Interviewer: Which surface of the target does this binder cover?

Designer: It covers a patch of rhodocoxin where cysteine-rich loops and exposed leucines lie beside an acidic helix and the acidic C-terminal tail. All structures and binding outcomes here are computed, not measured.

Interviewer: The target sequence is: MPGVTVILREGEAVAVEAEIGVSMMEAIRNAGIDEVVALCGGSCSCATCHVFVEEGAEALPEMGADEADMLECSLYRQPNSRLSCQLPVTAATAGLVVRIAPEE

The starting minibinder, 93 residues long, is: QPKLTLERAKEILKKVIKRAEEYVSPEEAEKGFSEELKKKYEKYAERKLPEHKKEEIYKELIEIAKEGTKSPAMRPMMINLAINLARLVVKNQ

How do they meet?

Designer: The binder's first helix faces target Asp66, Asp69 and Glu72, while its fifth lies against Cys46, Met70, Cys73 and Leu75. The stretch between them reaches target Leu39 and Glu103. From here on, changed residues are the binder's, and the partners they touch are the target's.

Interviewer: What happens with serine in place of Gly32 and phenylalanine in place of Asn84?

Designer: Gly32 grazes Val37 and Leu39, and Asn84 rests against Leu75. The variant is a far poorer predicted binder than the start. It has no reliable placement on the target, and this step cannot separate the two changes.

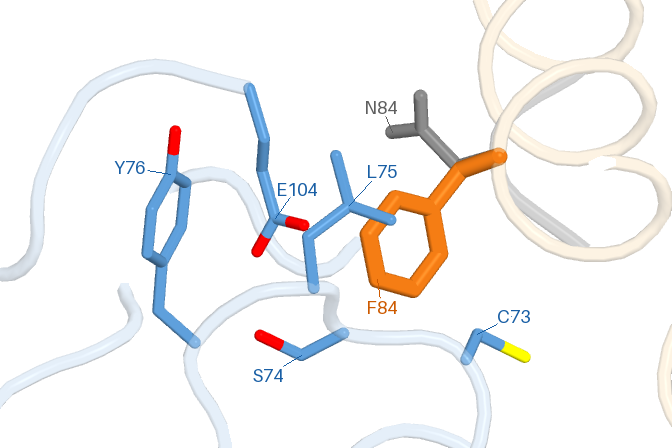
Phenylalanine (orange) in place of Asn84 (gray), overlaid on the earlier pose, with target Cys73, Leu75 and Glu104 (blue). Here and below, any dashes link polar atoms that lie close in one sampled model; the text goes by what most predictions agree on, which may be fewer bonds.

Interviewer: And tyrosine in place of Asn84, alone?

Designer: Replacing that neighbor of Leu75 is predicted to weaken binding greatly. No dependable complex emerges, so I can only infer that a ring is too bulky here.

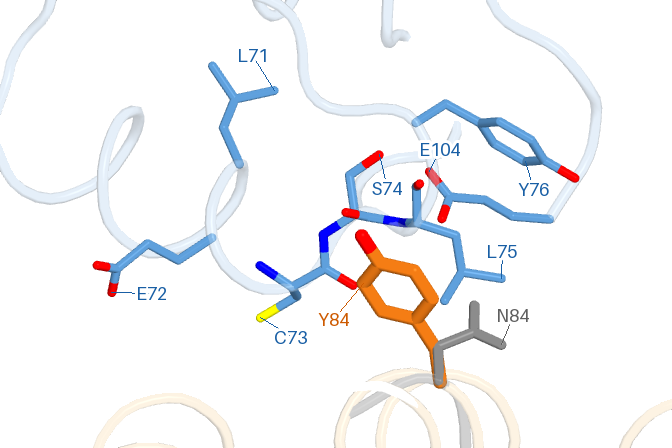
Tyrosine in place of Asn84, overlaid on the earlier pose, with target Cys73, Leu75 and Glu104.

Interviewer: What about phenylalanine in place of Met77?

Designer: Met77, in the fifth helix, touches Leu39 and Cys46. Predicted binding hardly moves, so the start remains the current lead. The ring keeps both partners and adds Thr48, while binder Arg87 loses Leu75. Either hydrophobic side chain seems to serve.

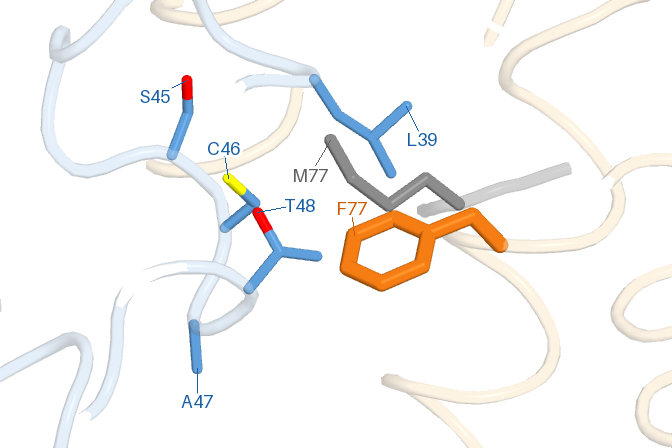
Phenylalanine in place of Met77, with target Leu39, Cys46 and Thr48.

Interviewer: And lysine in place of Tyr44?

Designer: Tyr44, in the third helix, only brushes Glu104. This variant is a better predicted binder and becomes the current lead. Lysine lies along Glu104 and hydrogen-bonds to its backbone, suggesting that it fits the tail more comfortably than a stiff ring does.

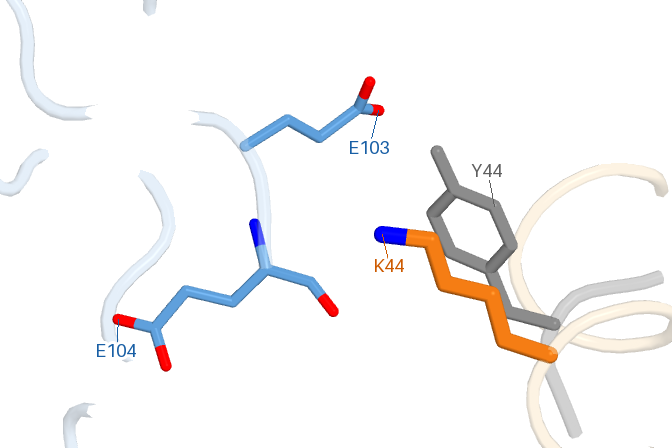
Lysine in place of Tyr44, with target Glu103 and Glu104.

Interviewer: The next step puts tryptophan in place of Met74, phenylalanine in place of Met77 and tyrosine in place of Asn84.

Designer: Met74 has no regular partner, Met77 touches Leu39 and Cys46, and Asn84 meets Leu75. Together the changes are predicted to weaken binding sharply, leaving no trustworthy pose. Tyr84 is the likeliest cause, given its effect alone.

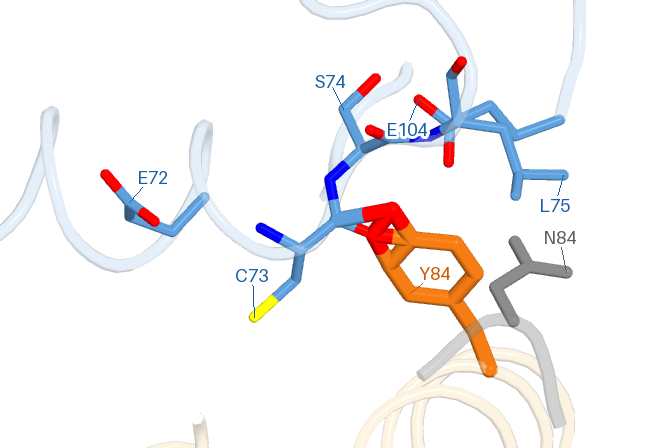
Tyrosine in place of Asn84, with target Cys73, Leu75 and Glu104.

Interviewer: How about lysine in place of Arg8 with aspartate in place of Lys44?

Designer: Arg8 forms salt bridges with Asp69 and Glu72, and Lys44 holds Glu104. Predicted binding is about level, and neither change is kept. Lys8 has no lasting contact and Asp44 only skims Glu104. Elsewhere, binder Tyr41 gains Leu39, while binder Asn80 loses its hydrogen bond to Glu104. The earlier gain at position 44 may therefore owe something to removing tyrosine, rather than simply to positive charge.

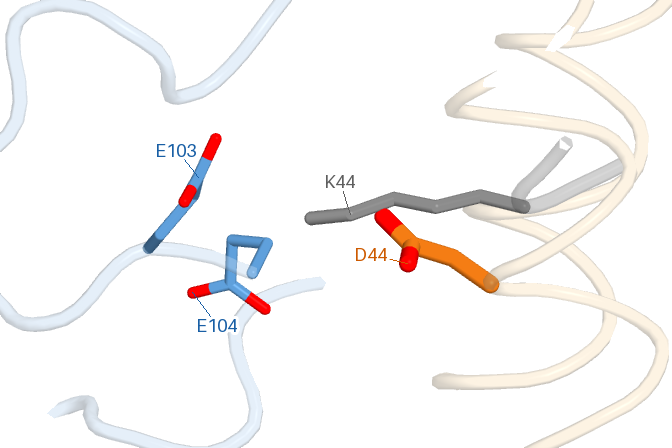
Aspartate in place of Lys44, with target Glu103 and Glu104.

Interviewer: And arginine in place of Leu4 with asparagine in place of Tyr41?

Designer: Leu4, in a loop, leans on Glu72, and Tyr41 grazes Leu39 and Thr48. The prediction is much the same, so the current lead stands. Arg4 bridges to Glu72 but sits near the target's positive Arg77, which may cancel the benefit. Asn41 has no steady partner, and binder Asn80 again loses its bond.

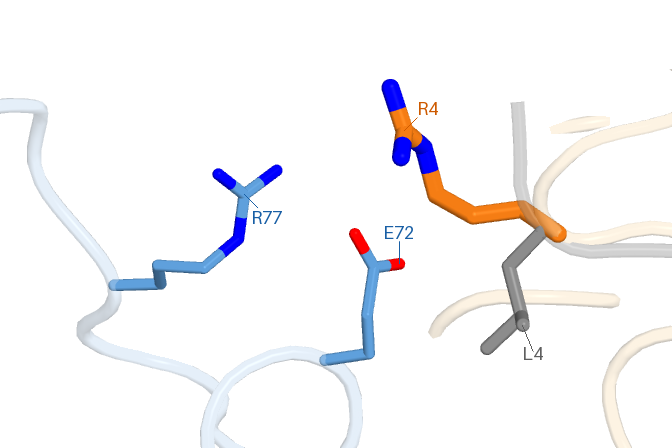
Arginine in place of Leu4, with target Glu72 and Arg77.

Interviewer: What does leucine in place of Glu22 do?

Designer: Glu22, in the first helix, makes no consistent target contact. Predicted binding is essentially unchanged, and glutamate stays. Leucine finds no partner either, which probably explains it.

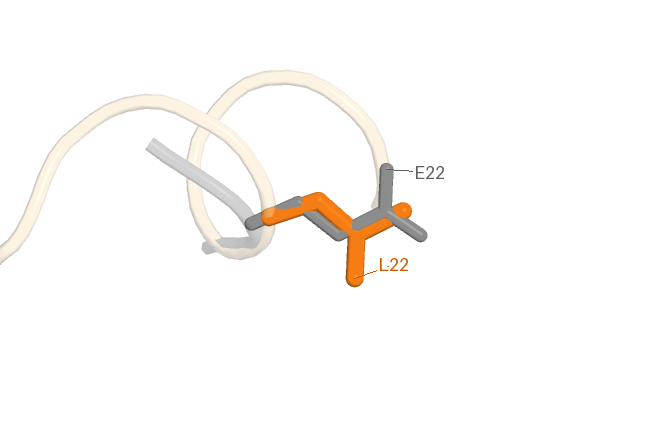
Leucine in place of Glu22, with no target residue near enough to draw.

Interviewer: And lysine in place of Asn84?

Designer: Asn84 still sits against Leu75. The result is a much poorer predicted binder with no credible pose. Since a flexible chain fails as the rings do, the site seems to need something compact.

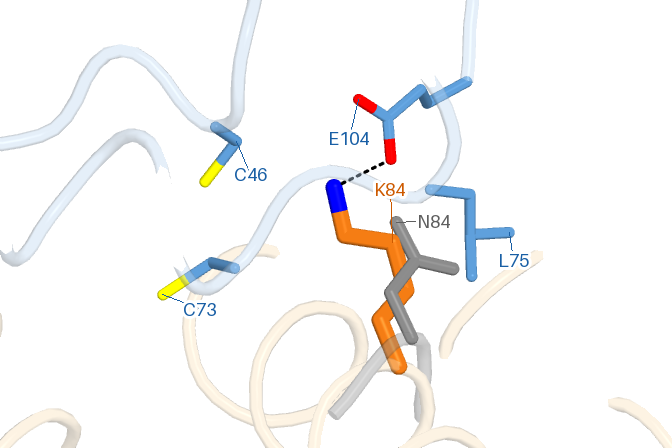
Lysine in place of Asn84, with target Cys46, Cys73, Leu75 and Glu104.

Interviewer: What about leucine in place of Phe33?

Designer: This loop residue touches Leu39. Predicted binding holds steady, and the change is not carried forward. Leucine makes the same contact, so an aromatic ring appears unnecessary.

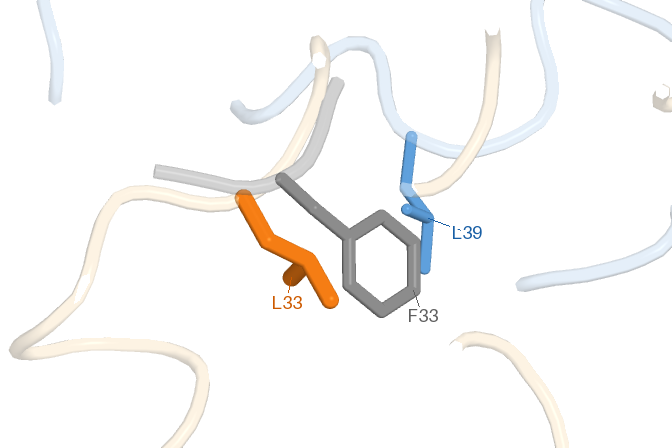
Leucine in place of Phe33, with target Leu39.

Interviewer: And glutamate in place of Arg8 with phenylalanine in place of Leu37?

Designer: Arg8 pairs with Asp69 and Glu72, while Leu37, in the third helix, nestles against Val37 and Leu39. This step is predicted to weaken binding severely, and the binder's placement becomes uncertain. Glutamate may repel the acidic helix, the ring may crowd its neighbors, or both.

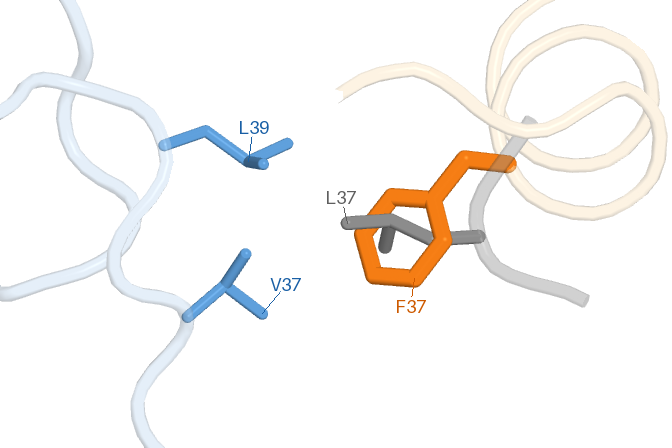
Phenylalanine in place of Leu37, with target Val37 and Leu39.

Interviewer: How does valine in place of Arg19 fare?

Designer: From the first helix, Arg19 bridges to Asp66 and hydrogen-bonds to the backbone of Cys44. Valine makes a poorer predicted binder. It only grazes Ser43 and Asp66, although binder Ala20 now meets Ser45. Valine probably lacks the reach and charge this position favors.

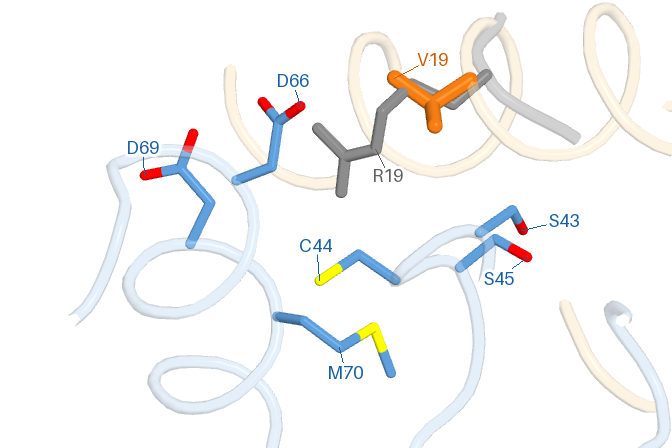
Valine in place of Arg19, with target Ser43, Cys44 and Asp66.

Interviewer: And phenylalanine in place of Leu4 with valine in place of Leu81?

Designer: Leu4 touches Glu72, and Leu81, in the fifth helix, presses against Met70 and Cys73. The pair gives a far poorer predicted binder, without a reliable pose. Shortening Leu81 might leave a gap in the hydrophobic contact, but neither change appears alone.

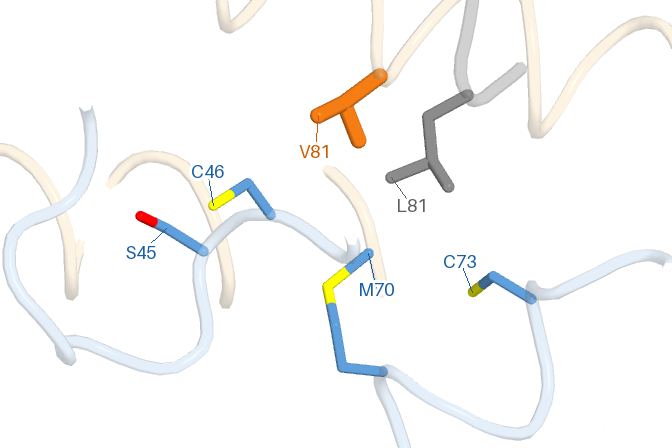
Valine in place of Leu81, with target Cys46, Met70 and Cys73.

Interviewer: What about arginine in place of Glu28?

Designer: Glu28, in the second helix, has no stable partner. Reversing its charge leaves predicted binding about where it is, and the current lead stays. Arginine does not engage the target either.

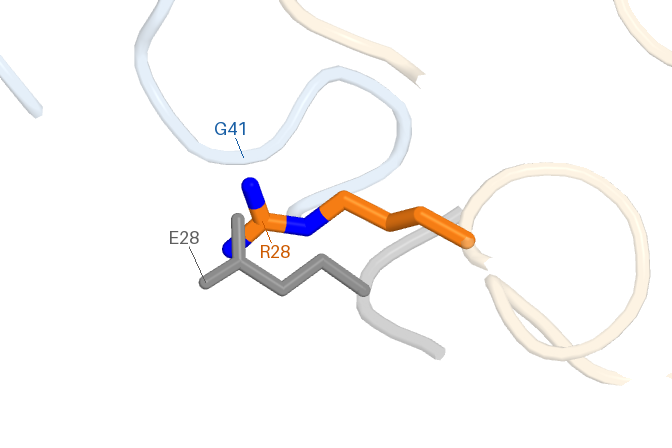
Arginine in place of Glu28, with target Gly41.

Interviewer: And lysine in place of Tyr23 with isoleucine in place of Val24?

Designer: Tyr23 ends the first helix against Ser43, and Val24 has no steady contact in the current lead. The pair is predicted to strengthen binding, and both are kept. Lys23 retains Ser43 and bridges to Asp66, while Ile24 reaches Cys40 and Ser45. Binder Val16 shifts from Ser45 to Asp69, binder Arg8 loses its bridge to Glu72, and binder Arg19 its bond to Cys44. The new charge pair, the fuller packing or both could be responsible.

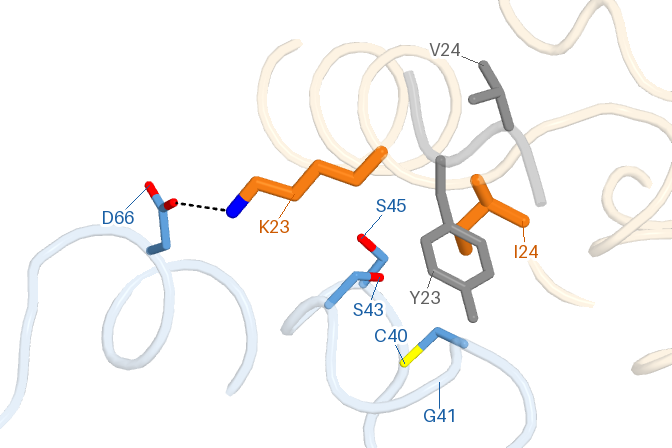
Lysine in place of Tyr23 and isoleucine in place of Val24, with target Cys40, Ser43, Ser45 and Asp66.

Interviewer: What follows from proline in place of Lys23 and phenylalanine in place of Asn84?

Designer: Lys23 holds Ser43 and Asp66. Asn84, beside Leu75, now hydrogen-bonds to Glu104 and the backbone of Cys73. Replacing both is predicted to weaken binding greatly, with no convincing complex. Proline may distort the helix, and phenylalanine cannot make asparagine's hydrogen bonds.

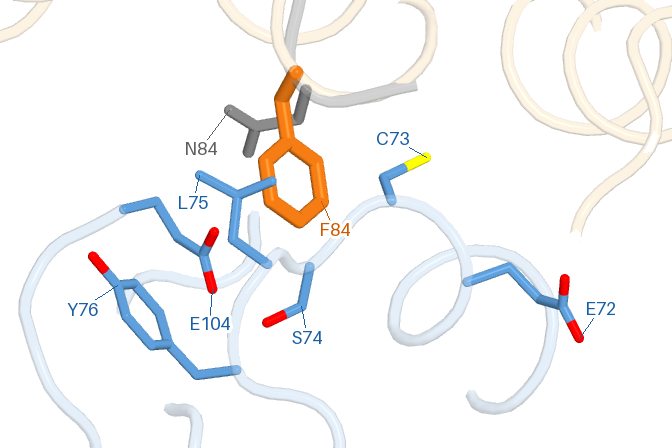
Phenylalanine in place of Asn84, overlaid on the earlier pose, with target Cys73, Leu75 and Glu104.

Interviewer: And arginine in place of Lys15?

Designer: Lys15, in the first helix, forms a salt bridge with Asp69. Arginine gives a better predicted binder, which becomes the current lead. It makes the same bridge, so the contacts do not explain the gain.

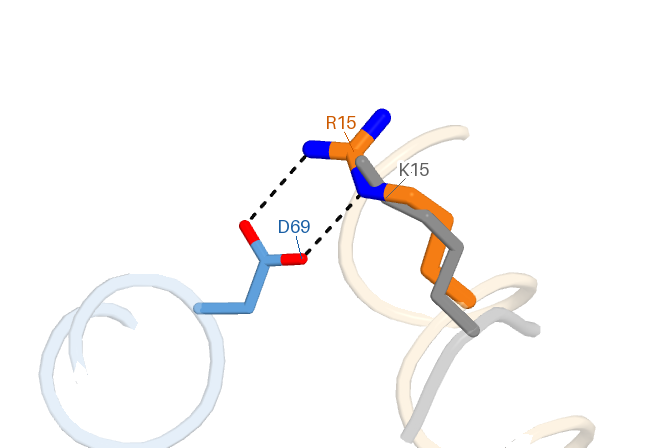
Arginine in place of Lys15, with target Asp69.

Interviewer: What about leucine in place of Lys10, lysine in place of Arg19 and isoleucine in place of Gly32?

Designer: Lys10 has no regular partner, Arg19 now bridges to Asp66 and Asp69, and Gly32 brushes Leu39. This step is predicted to strengthen binding, and all three changes are kept. Leu10 stays off the target, Lys19 rests on Asp66 without either bridge, and Ile32 settles against Leu39. That added hydrophobic contact is a plausible cause, though no variant isolates it.

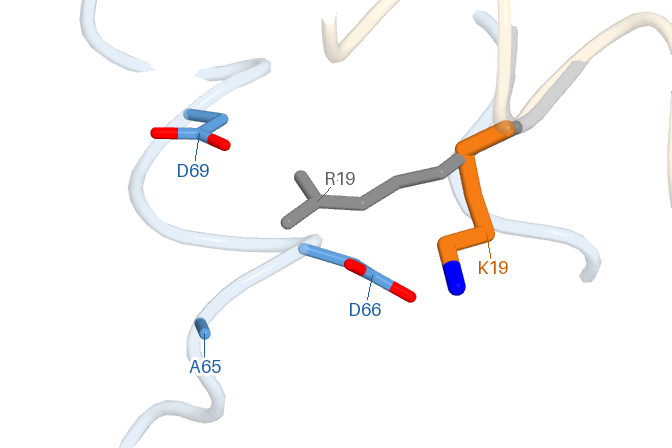
Lysine in place of Arg19, with target Ala65, Asp66 and Asp69.

Interviewer: Which design is best overall?

Designer: That one, carrying Leu10, Arg15, Lys19, Lys23, Ile24, Ile32 and Lys44. It is a far better predicted binder than the start, with a confidently modelled interface. Its sequence is: QPKLTLERALEILKRVIKKAEEKISPEEAEKIFSEELKKKYEKKAERKLPEHKKEEIYKELIEIAKEGTKSPAMRPMMINLAINLARLVVKNQ

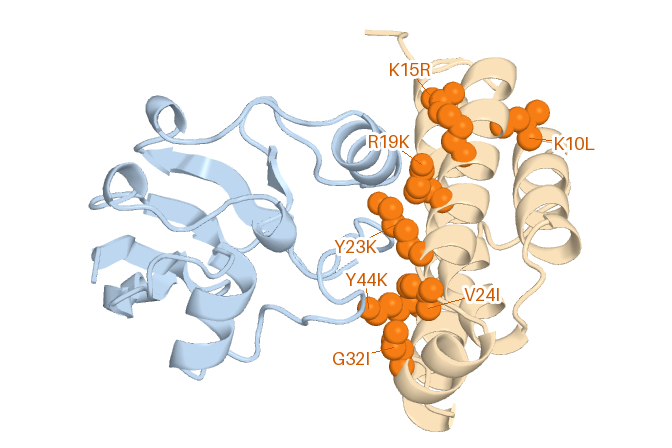
The final complex, with the target pale blue, the binder pale orange and side chains that differ from the start as orange spheres.

Interviewer: So what does this target want from a binder?

Designer: The predictions favor long, positive side chains at binder positions 15, 19 and 23, facing target Asp66 and Asp69. Binder Lys40 and Lys44 meet the acidic tail, though positive charge at 44 does not seem essential. Hydrophobic side chains suit binder positions 32, 33 and 37 around target Leu39, 24 against Cys40, and 77 against Cys46. Binder Leu81, Leu85 and Leu88 cover target Met70, Cys73 and Leu75, with a compact, hydrogen-bonding asparagine at 84 among them.

Above all, the predictions argue against rings or lysine at 84, and they also disfavor valine at 19. Glutamate at 8 with phenylalanine at 37, and phenylalanine at 4 with valine at 81, are combinations to avoid, though the blame within each pair is unsettled.